# Minibinder design against a bacterial NTF2 family protein

The target is a bacterial protein of the nuclear transport factor 2 (NTF2) family, possibly just one domain of it.

Target sequence: MAIISKILHNRKYIFLTVIFFTSCYNPFSPTLDQSDEDVPFITNQETPEEFFANFRYAYVFKDSLVYSNLLDSSFTFQYFNPDIGESGAFDSWRRNTELTTTGRLLRSFETIDLTWYRIFFENDIDESEKKIYRDFRLMLVNGDENISLFGSALFTLVKTQDGKWRIKLWVDETNY

The starting binder has 64 residues: MDDEKKLIRLMYRFYIKVKLIALNSDDPGEDPEEIFKAILKVKKEHQKELKKLVKEIKEKEKKQ

This is the structural model for those sequences.
């Protein structure tokens, strides 16, 4: 009886308990509308970090206009194609094909999520050009089918005349 | 290339395969259901390939 009475009588322990409960109080907020809080706005795209946020937004909301604004007019996607010639070669496509290809992919799934993960390296070529190698997880969902995969992107990002960061070059070396 | 790097590269190859399925110039004619089916087929093949590589790595380590 005395031990329990002392604990309950000590207002400091009650105060610490309340602080601890308020810390656990947030489970409702993050789980309820986490997707809304993650994607409620499009950034100004004025930093590489803001660029990656808009890239995620474009995938999650299947927004072709936001996606198109991520690509510089000189955009090139480059990948190794082992089927070209005897030993393979790098192949590429430009901005228009990238937009068409991405549009097809985004329309093929009911729910899409993309999470940017690790930065394997980044190198500031100058104040308006950055080379960055980053991986991501992509989740593609139709009905009961959930396709979860990892990918990697080697980007050359450029800050264009309007002050926005865009992709100039995207390289996939996974088959090389 | 060490075994860990081989496994990571194999994991990342799925995305380029997905991207190439969506690329197919006039095929699948922008039909979302056909793109989805093609990606599912590649997922199954990719999972088999991953399981095979993991098994080979485990057997190699056991013999060492």
């Amino acid at each position: 009886m005395a031990i329990i009475s002392k604990i309950l009588h000590n207002r400091k322990y009650i105060f610490l308990t309340v602080i601890f409960f308020t810390s656990c109080y947030n489970p409702f907020s993050p789980t309820l509308d986490q997707s809304d809080e993650d994607v409620p706005f499009i950034t100004n795209q004025e930093t590489p970090e803001e660029f990656f946020a808009n890239f995620r937004y474009a995938y999650v909301f299947k927004d072709s206009l936001v996606y198109s604004n991520l690509l510089d007019s000189s955009f090139t996607f480059q990948y190794f194609n082992p089927d070209i010639g005897e030993s393979g070669a790098f192949d590429s496509w430009r901005r228009n094909t990238e937009l068409t290809t991405t549009g097809r992919l985004l329309r093929s799934f009911e729910t899409i999520d993309l999470t940017w993960y690790r930065i394997f390296f980044e190198n500031d070529i100058d104040e308006s050009e950055k080379k960055i190698y980053r991986d991501f997880r992509l989740m593609l969902v139709n009905g009961d089918e959930n396709i979860s995969l990892f990918g990697s992107a080697l980007f050359t990002l450029v800050k264009t005349q309007d002050g926005k960061w865009r992709i100039k070059l995207w390289v996939d070396e996974t088959n090389y | 290339m060490d075994d860990e790097k081989k496994l990571i590269r194999l994991m990342y190859r799925f995305y380029i395969k997905v991207k190439l399925i969506a690329l197919n110039s006039d095929d699948p004619g922008e039909d979302p259901e056909e793109i989805f089916k093609a990606i599912l087929k590649v997922k199954k093949e990719h999972q088999k390939e991953l399981k095979k590589l993991v098994k080979e790595i485990k057997e190699k380590e056991k013999k060492q």

The site combines strands rich in aromatic residues (target F77, Y79, W93, F136 and W170), a helical stretch including target E98, R104 and L105, and the terminal loop from E173 to Y176. The binder meets it with two helices and their connecting loop.

All structures and binding effects described here come from computation, not measurement. Each trial makes replacements in the binder and is compared with the parent sequence, the best design up to that point.

## Trial 1: R9Y and Y12L

R9Y with Y12L is expected to lower affinity for the target sharply. In the parent's first helix, R9 hydrogen-bonds to the backbone of target E173, T174 and Y176, while Y12 bonds to target R118 and D135 and lies against the F150–S152 strand. The replacements remove a positive charge and an aromatic ring. The variant cannot be placed reliably, so their separate effects are unknown. The parent stays.

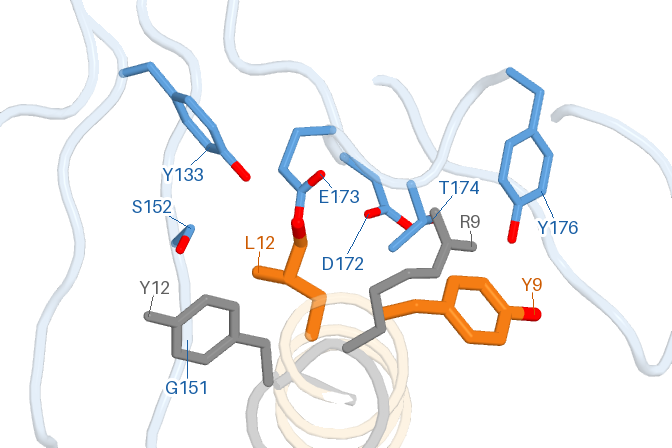
Binder R9Y and Y12L near target S152, E173, T174 and Y176, with old side chains gray, new ones orange and target residues blue. The close-ups each come from a single predicted structure, whose polar contacts are dashed; the text counts only contacts that most of the models share.

## Trial 2: Y12E and F14Y

There is reason to expect that Y12E with F14Y makes binding much weaker. Binder E12 would bring a negative charge near target D135, and Y14 adds a hydroxyl to a ring that rests on target I147 and L149. Either could be costly, but no dependable pose is available to tell. Neither is kept.

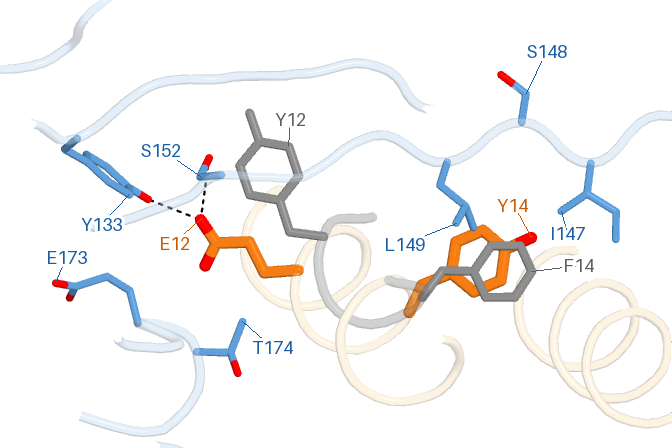
Binder Y12E and F14Y near target I147, L149, S152 and E173.

## Trial 3: F14I and A22E

With F14I and A22E, the binder may well bind far less avidly. Binder A22 sits against target T101 and L105, where a larger, charged glutamate might not fit. Isoleucine at binder position 14 stays hydrophobic but branches close to the backbone. The binding mode is uncertain, leaving both explanations tentative, and the parent is retained.

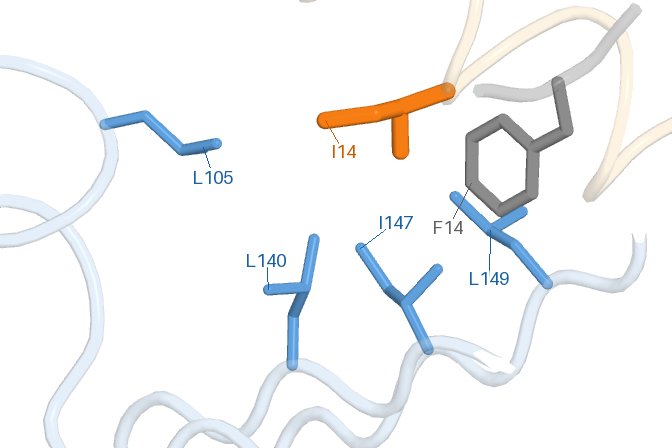
Binder F14I near target L105, L140, I147 and L149.

## Trial 4: R9M and L20V

Variant R9M/L20V is predicted to be strongly affinity-lowering. Methionine cannot reproduce the hydrogen bonds from binder R9 to the target's terminal loop, and valine has less reach than binder L20, which touches target Y79 and W93. The model finds no convincing placement, and both replacements are dropped.

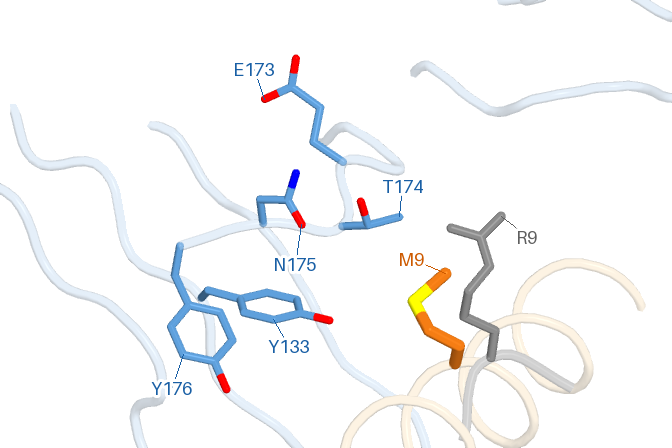
Binder R9M near target E173, T174, N175 and Y176.

## Trial 5: R9L and K19E

For the R9L/K19E variant, predicted affinity declines steeply. Binder K19 lies along target F77 and W93 and forms a salt bridge with target E98, which glutamate would be expected to repel. Leucine also removes the hydrogen-bond donors at binder position 9. Again the pose is unresolved, and the parent stands.

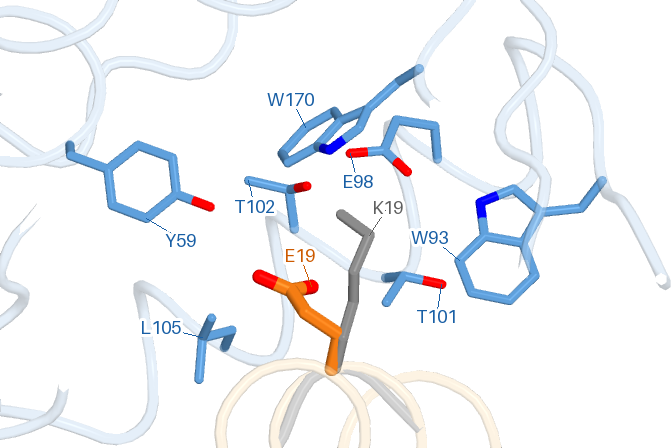
Binder K19E, laid onto the parent's pose, near target W93, E98 and W170.

## Trial 6: F36R and L40F

F36R with L40F is expected to raise affinity. In the second helix, binder F36 touches target F109, N142 and E145. Arginine keeps the first two contacts and adds a hydrogen bond to the backbone of target S108, suggesting that this spot suits a long chain with a polar tip. Binder F40 retains the leucine's contact with target I147 but not E145. Elsewhere, binder L7 gains contact with target V18. Both replacements enter the parent sequence.

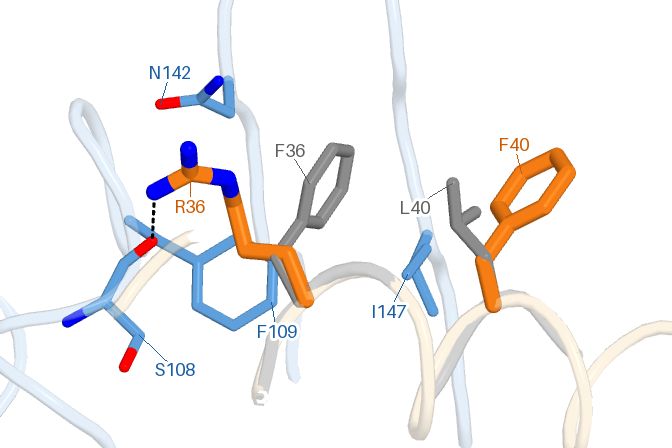
Binder F36R and L40F near target S108, F109, N142 and I147, with the old binder laid onto the new pose.

## Trial 7: Y12H and V18I

There is reason to expect that Y12H with V18I makes binding weaker. Histidine gives up the tyrosine's bonds to target R118 and D135, bonding instead to target D172 and the E173 backbone. Binder I18 touches target L105 as valine did. The pose shifts, and although some new contacts form, binder R9 and R13 each lose a bond to the terminal loop, which may explain the decline. The parent is unchanged.

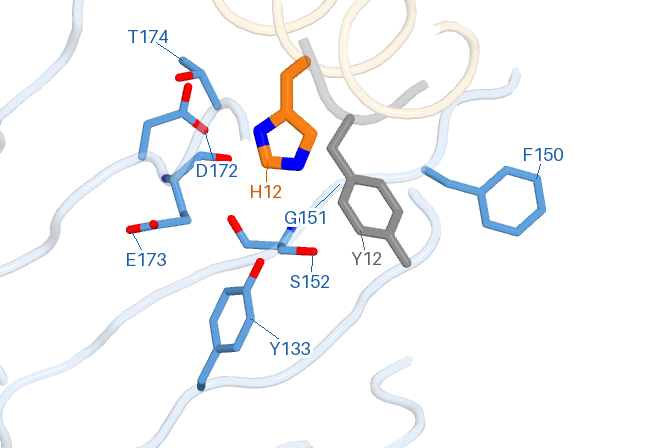
Binder Y12H near target G151, S152, D172 and E173.

## Trial 8: M11W and G29Q

With M11W and G29Q, the binder may well bind much less avidly. In this parent, binder M11 touches target T17 and V18. The bulkier tryptophan lies on target F150 instead, and binder L7 also loses target V18. Binder loop position 29 makes no lasting contact either way, though replacing glycine could restrict the loop. The contacts do not settle which matters, and neither replacement is kept.

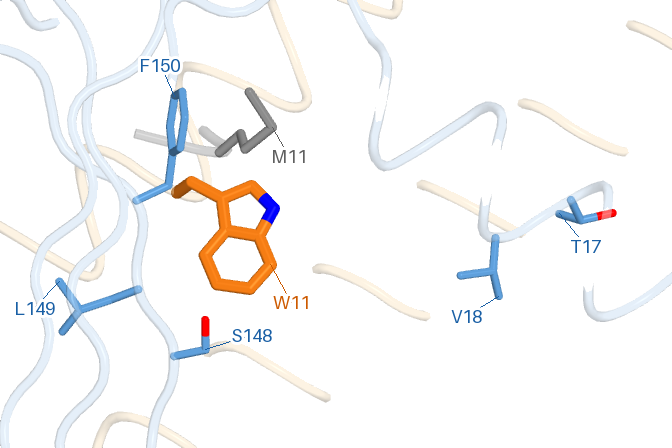
Binder M11W near target T17, V18 and F150.

## Trial 9: F14Y

Variant F14Y is predicted to be strongly affinity-lowering. The ring still rests on target I147 and L149, but binder L7 loses target V18 and binder R13 loses its bond to the target T174 backbone. The added hydroxyl gains no hydrogen bond to the target and is plausibly unwelcome on this hydrophobic patch. F14Y alone could therefore account for trial 2. Phenylalanine stays.

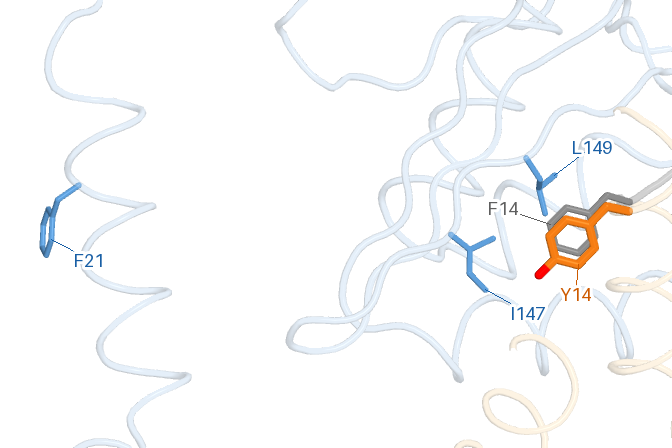
Binder F14Y near target F21, I147 and L149.

## Trial 10: Y15F

For the Y15F variant, predicted affinity improves. Binder position 15 sits among target F136, L138, L149 and W170. Phenylalanine keeps these contacts while losing the hydrogen bond to target Y59 and a contact with target G151. That bond apparently does not repay the cost of burying a hydroxyl in such nonpolar surroundings. Y15F is carried forward.

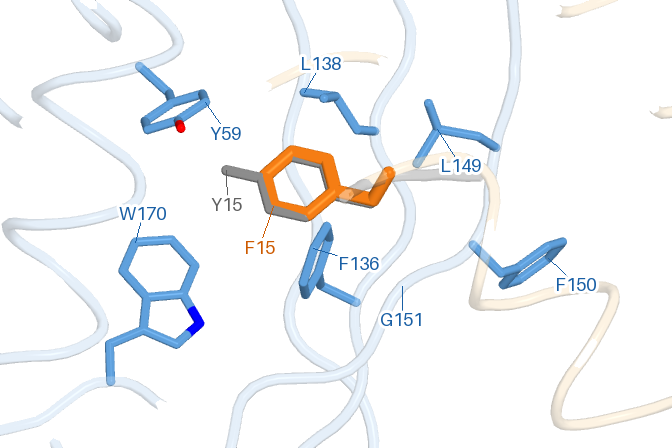
Binder Y15F near target Y59, F136, L138, L149 and W170.

## Trial 11: F40L

F40L is expected to leave affinity essentially intact. The restored leucine touches target I147 and regains target E145. Since either hydrophobic residue serves, the gain in trial 6 probably owes more to F36R. The parent keeps F40.

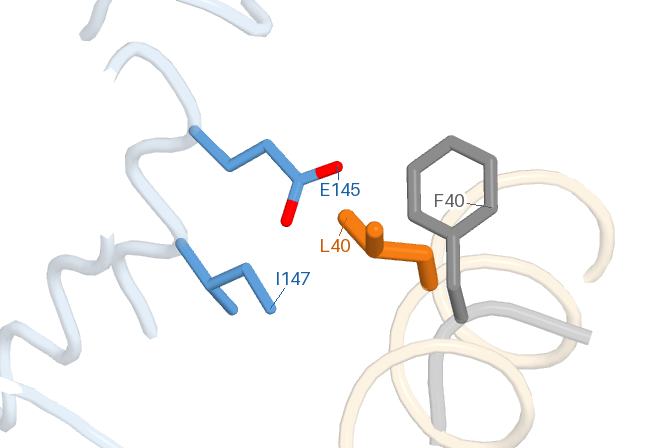
Binder F40L near target E145 and I147.

## Trial 12: F14M and I39T

There is reason to expect that F14M with I39T makes binding neither much stronger nor much weaker. Binder M14 keeps target L149 but loses I147, while binder T39 preserves the isoleucine's contacts with target F109 and I147. Position 14 thus seems to accept a flexible nonpolar chain in place of a ring. The parent remains.

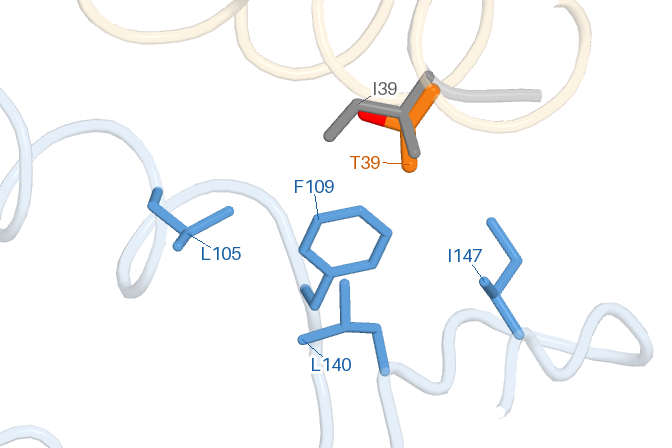
Binder I39T near target L105, F109, L140 and I147.

## Trial 13: Y12F and D26Q

With Y12F and D26Q, the binder may well bind much as before. Binder F12 loses the hydrogen bond to target D135 and contact with target I4, but still covers target F150–S152 and also reaches F120. The hydroxyl therefore looks dispensable. Binder Q26 only grazes target R104, where aspartate had no persistent contact. Neither is adopted.

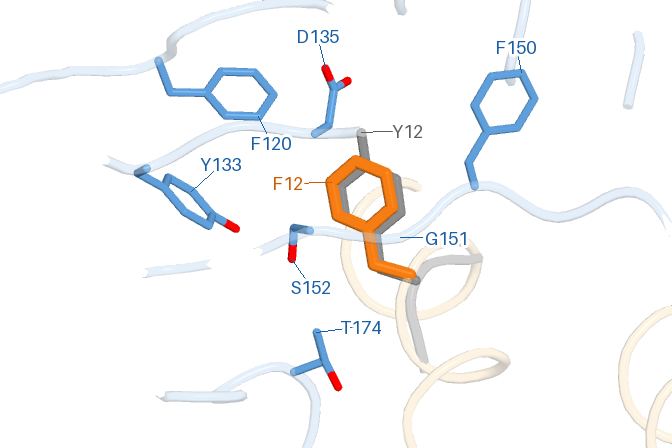
Binder Y12F near target F120, D135, F150, G151 and S152.

## Trial 14: Y12T and R36Y

Variant Y12T/R36Y is predicted to be strongly affinity-lowering. Threonine would cover less of the target's F150–S152 strand than binder Y12, and tyrosine may not reproduce the bond from binder R36 to target S108. With no trustworthy pose, the loss cannot be assigned to either. The parent stays.

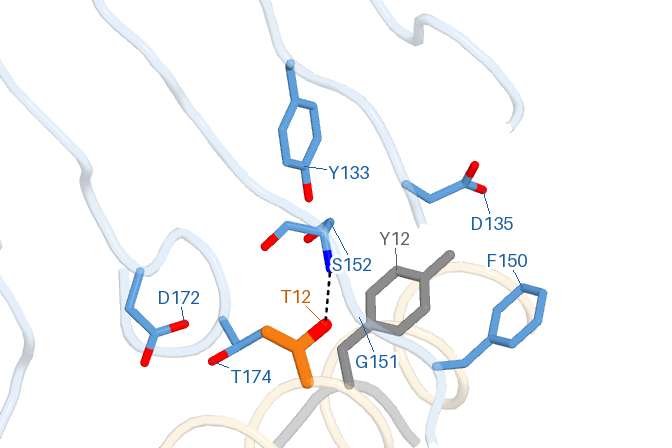
Binder Y12T near target D135, F150, G151 and S152.

## Trial 15: R9K and L23K

For the R9K/L23K variant, predicted affinity improves. Binder K23 keeps the leucine's contact with target W93 and its backbone bond to target R104, and extends to target T97 and T101. Binder K9 preserves the positive charge and the bond to the target Y176 backbone, but loses those to E173 and T174. The broader contact at position 23 is a plausible source of the gain, though neither replacement is tested alone. Both join the parent sequence.

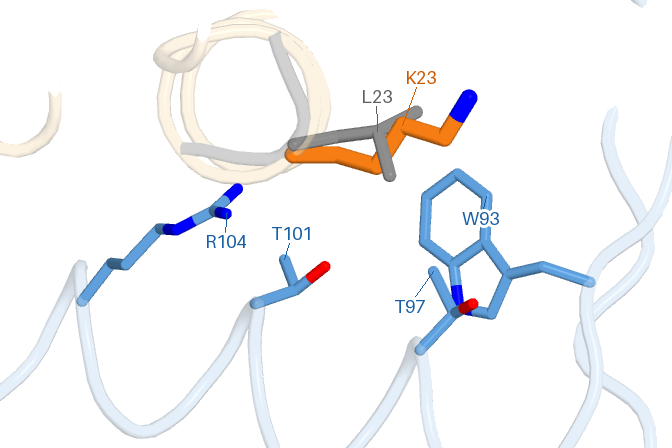
Binder L23K near target W93, T97, T101 and R104.

## Trial 16: K19R and S25A

K19R with S25A is expected to leave affinity about where it is. Like lysine, binder R19 lies along target F77, W93 and W170 and pairs with target E98, so either long cation seems suitable. Binder A25 settles against target R104, which serine only brushes. Binder Y12 gains a bond to target R118, while binder K43 loses contact with target I147. The parent is retained.

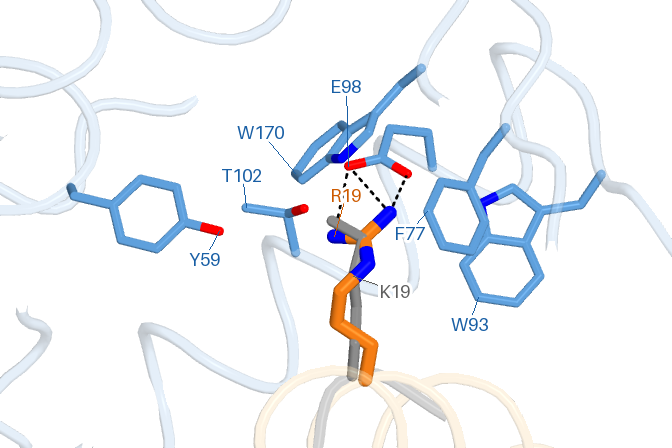
Binder K19R near target F77, W93, E98 and W170, with the old binder laid onto the new pose.

## Trial 17: Y12Q and P32L

There is reason to expect that Y12Q with P32L makes binding weaker. Binder Q12 leaves target D135 and F150 and bonds to target D172 and the S152 backbone. In the second helix, binder L32 touches target R107, whereas proline rests on S108. The pose moves, breaking the salt bridge between binder E30 and target R104 and separating binder I35 from target S108. Either replacement could drive the shift, and both are dropped.

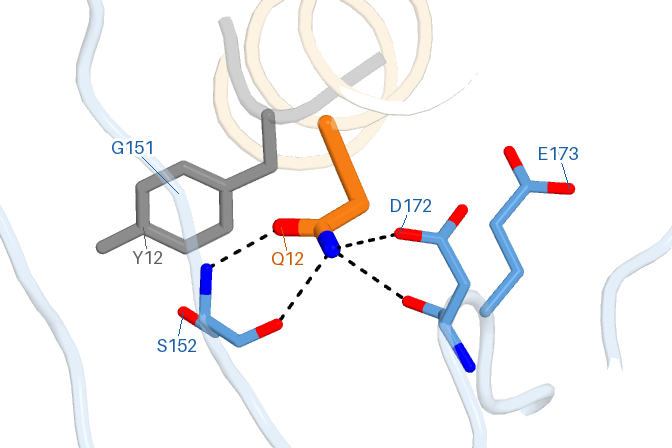
Binder Y12Q near target G151, S152, D172 and E173, with the old binder laid onto the new pose.

## Trial 18: Y12N and K19R

With Y12N and K19R, the binder may well bind about as avidly as before. Binder R19 again reproduces the lysine's contacts. Binder N12 loses target D135 and F150 but touches G151 and hydrogen-bonds to both the side chain and backbone of S152. These bonds may offset the missing ring and the bonds that binder K9 and R13 lose to the terminal loop. The parent stands.

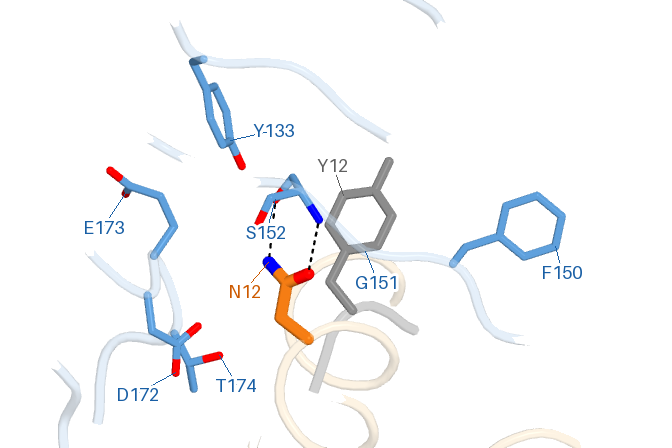
Binder Y12N near target F150, G151, S152 and T174.

## What the predictions favor

The best design overall comes from trial 15 and carries R9K, Y15F, L23K, F36R and L40F. Its interface is modelled with confidence, and its predicted binding is far better than that of the starting design.

Final sequence: MDDEKKLIKLMYRFFIKVKLIAKNSDDPGEDPEEIRKAIFKVKKEHQKELKKLVKEIKEKEKKQ

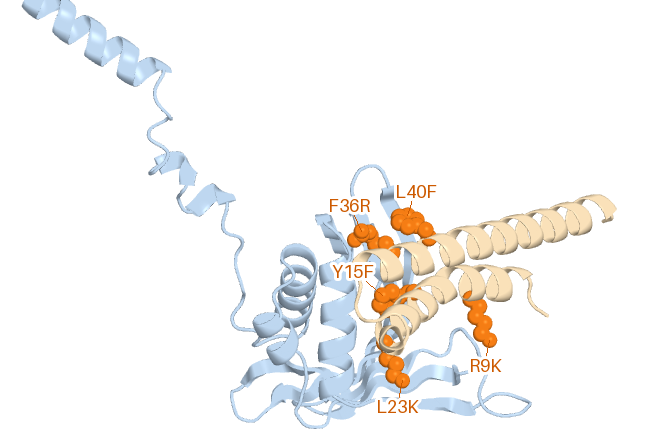
The final complex, with the target pale blue, the binder pale orange and side chains that differ from the start as orange spheres.

The predictions favor nonpolar side chains at the center of the first helix. Binder position 15 prefers phenylalanine among target F136, L138, L149 and W170, and position 14 takes phenylalanine or methionine against target L149. Tyrosine is disfavored at both. Binder I16, V18, L20 and A22 complete this face, with evidence only from paired replacements or, for I16, none.

Around that core, the models favor long, positively charged side chains: lysine or arginine at binder position 19 beside target E98, lysine at 23 along target W93 and T101, and arginine at 36 by target S108. Binder K9 and R13 hold the terminal loop, and every variant with an uncharged residue at 9 fares much worse, though each carries a second replacement.

Binder position 12 accepts tyrosine, phenylalanine or, alongside K19R, asparagine against target G151 and S152. Position 40 takes leucine or phenylalanine. On the less certain evidence of paired replacements, the predictions argue against leucine, glutamate, threonine, histidine or glutamine at binder position 12, glutamate at 19 or 22, and changes that pull the binder away from target R104 or the terminal loop.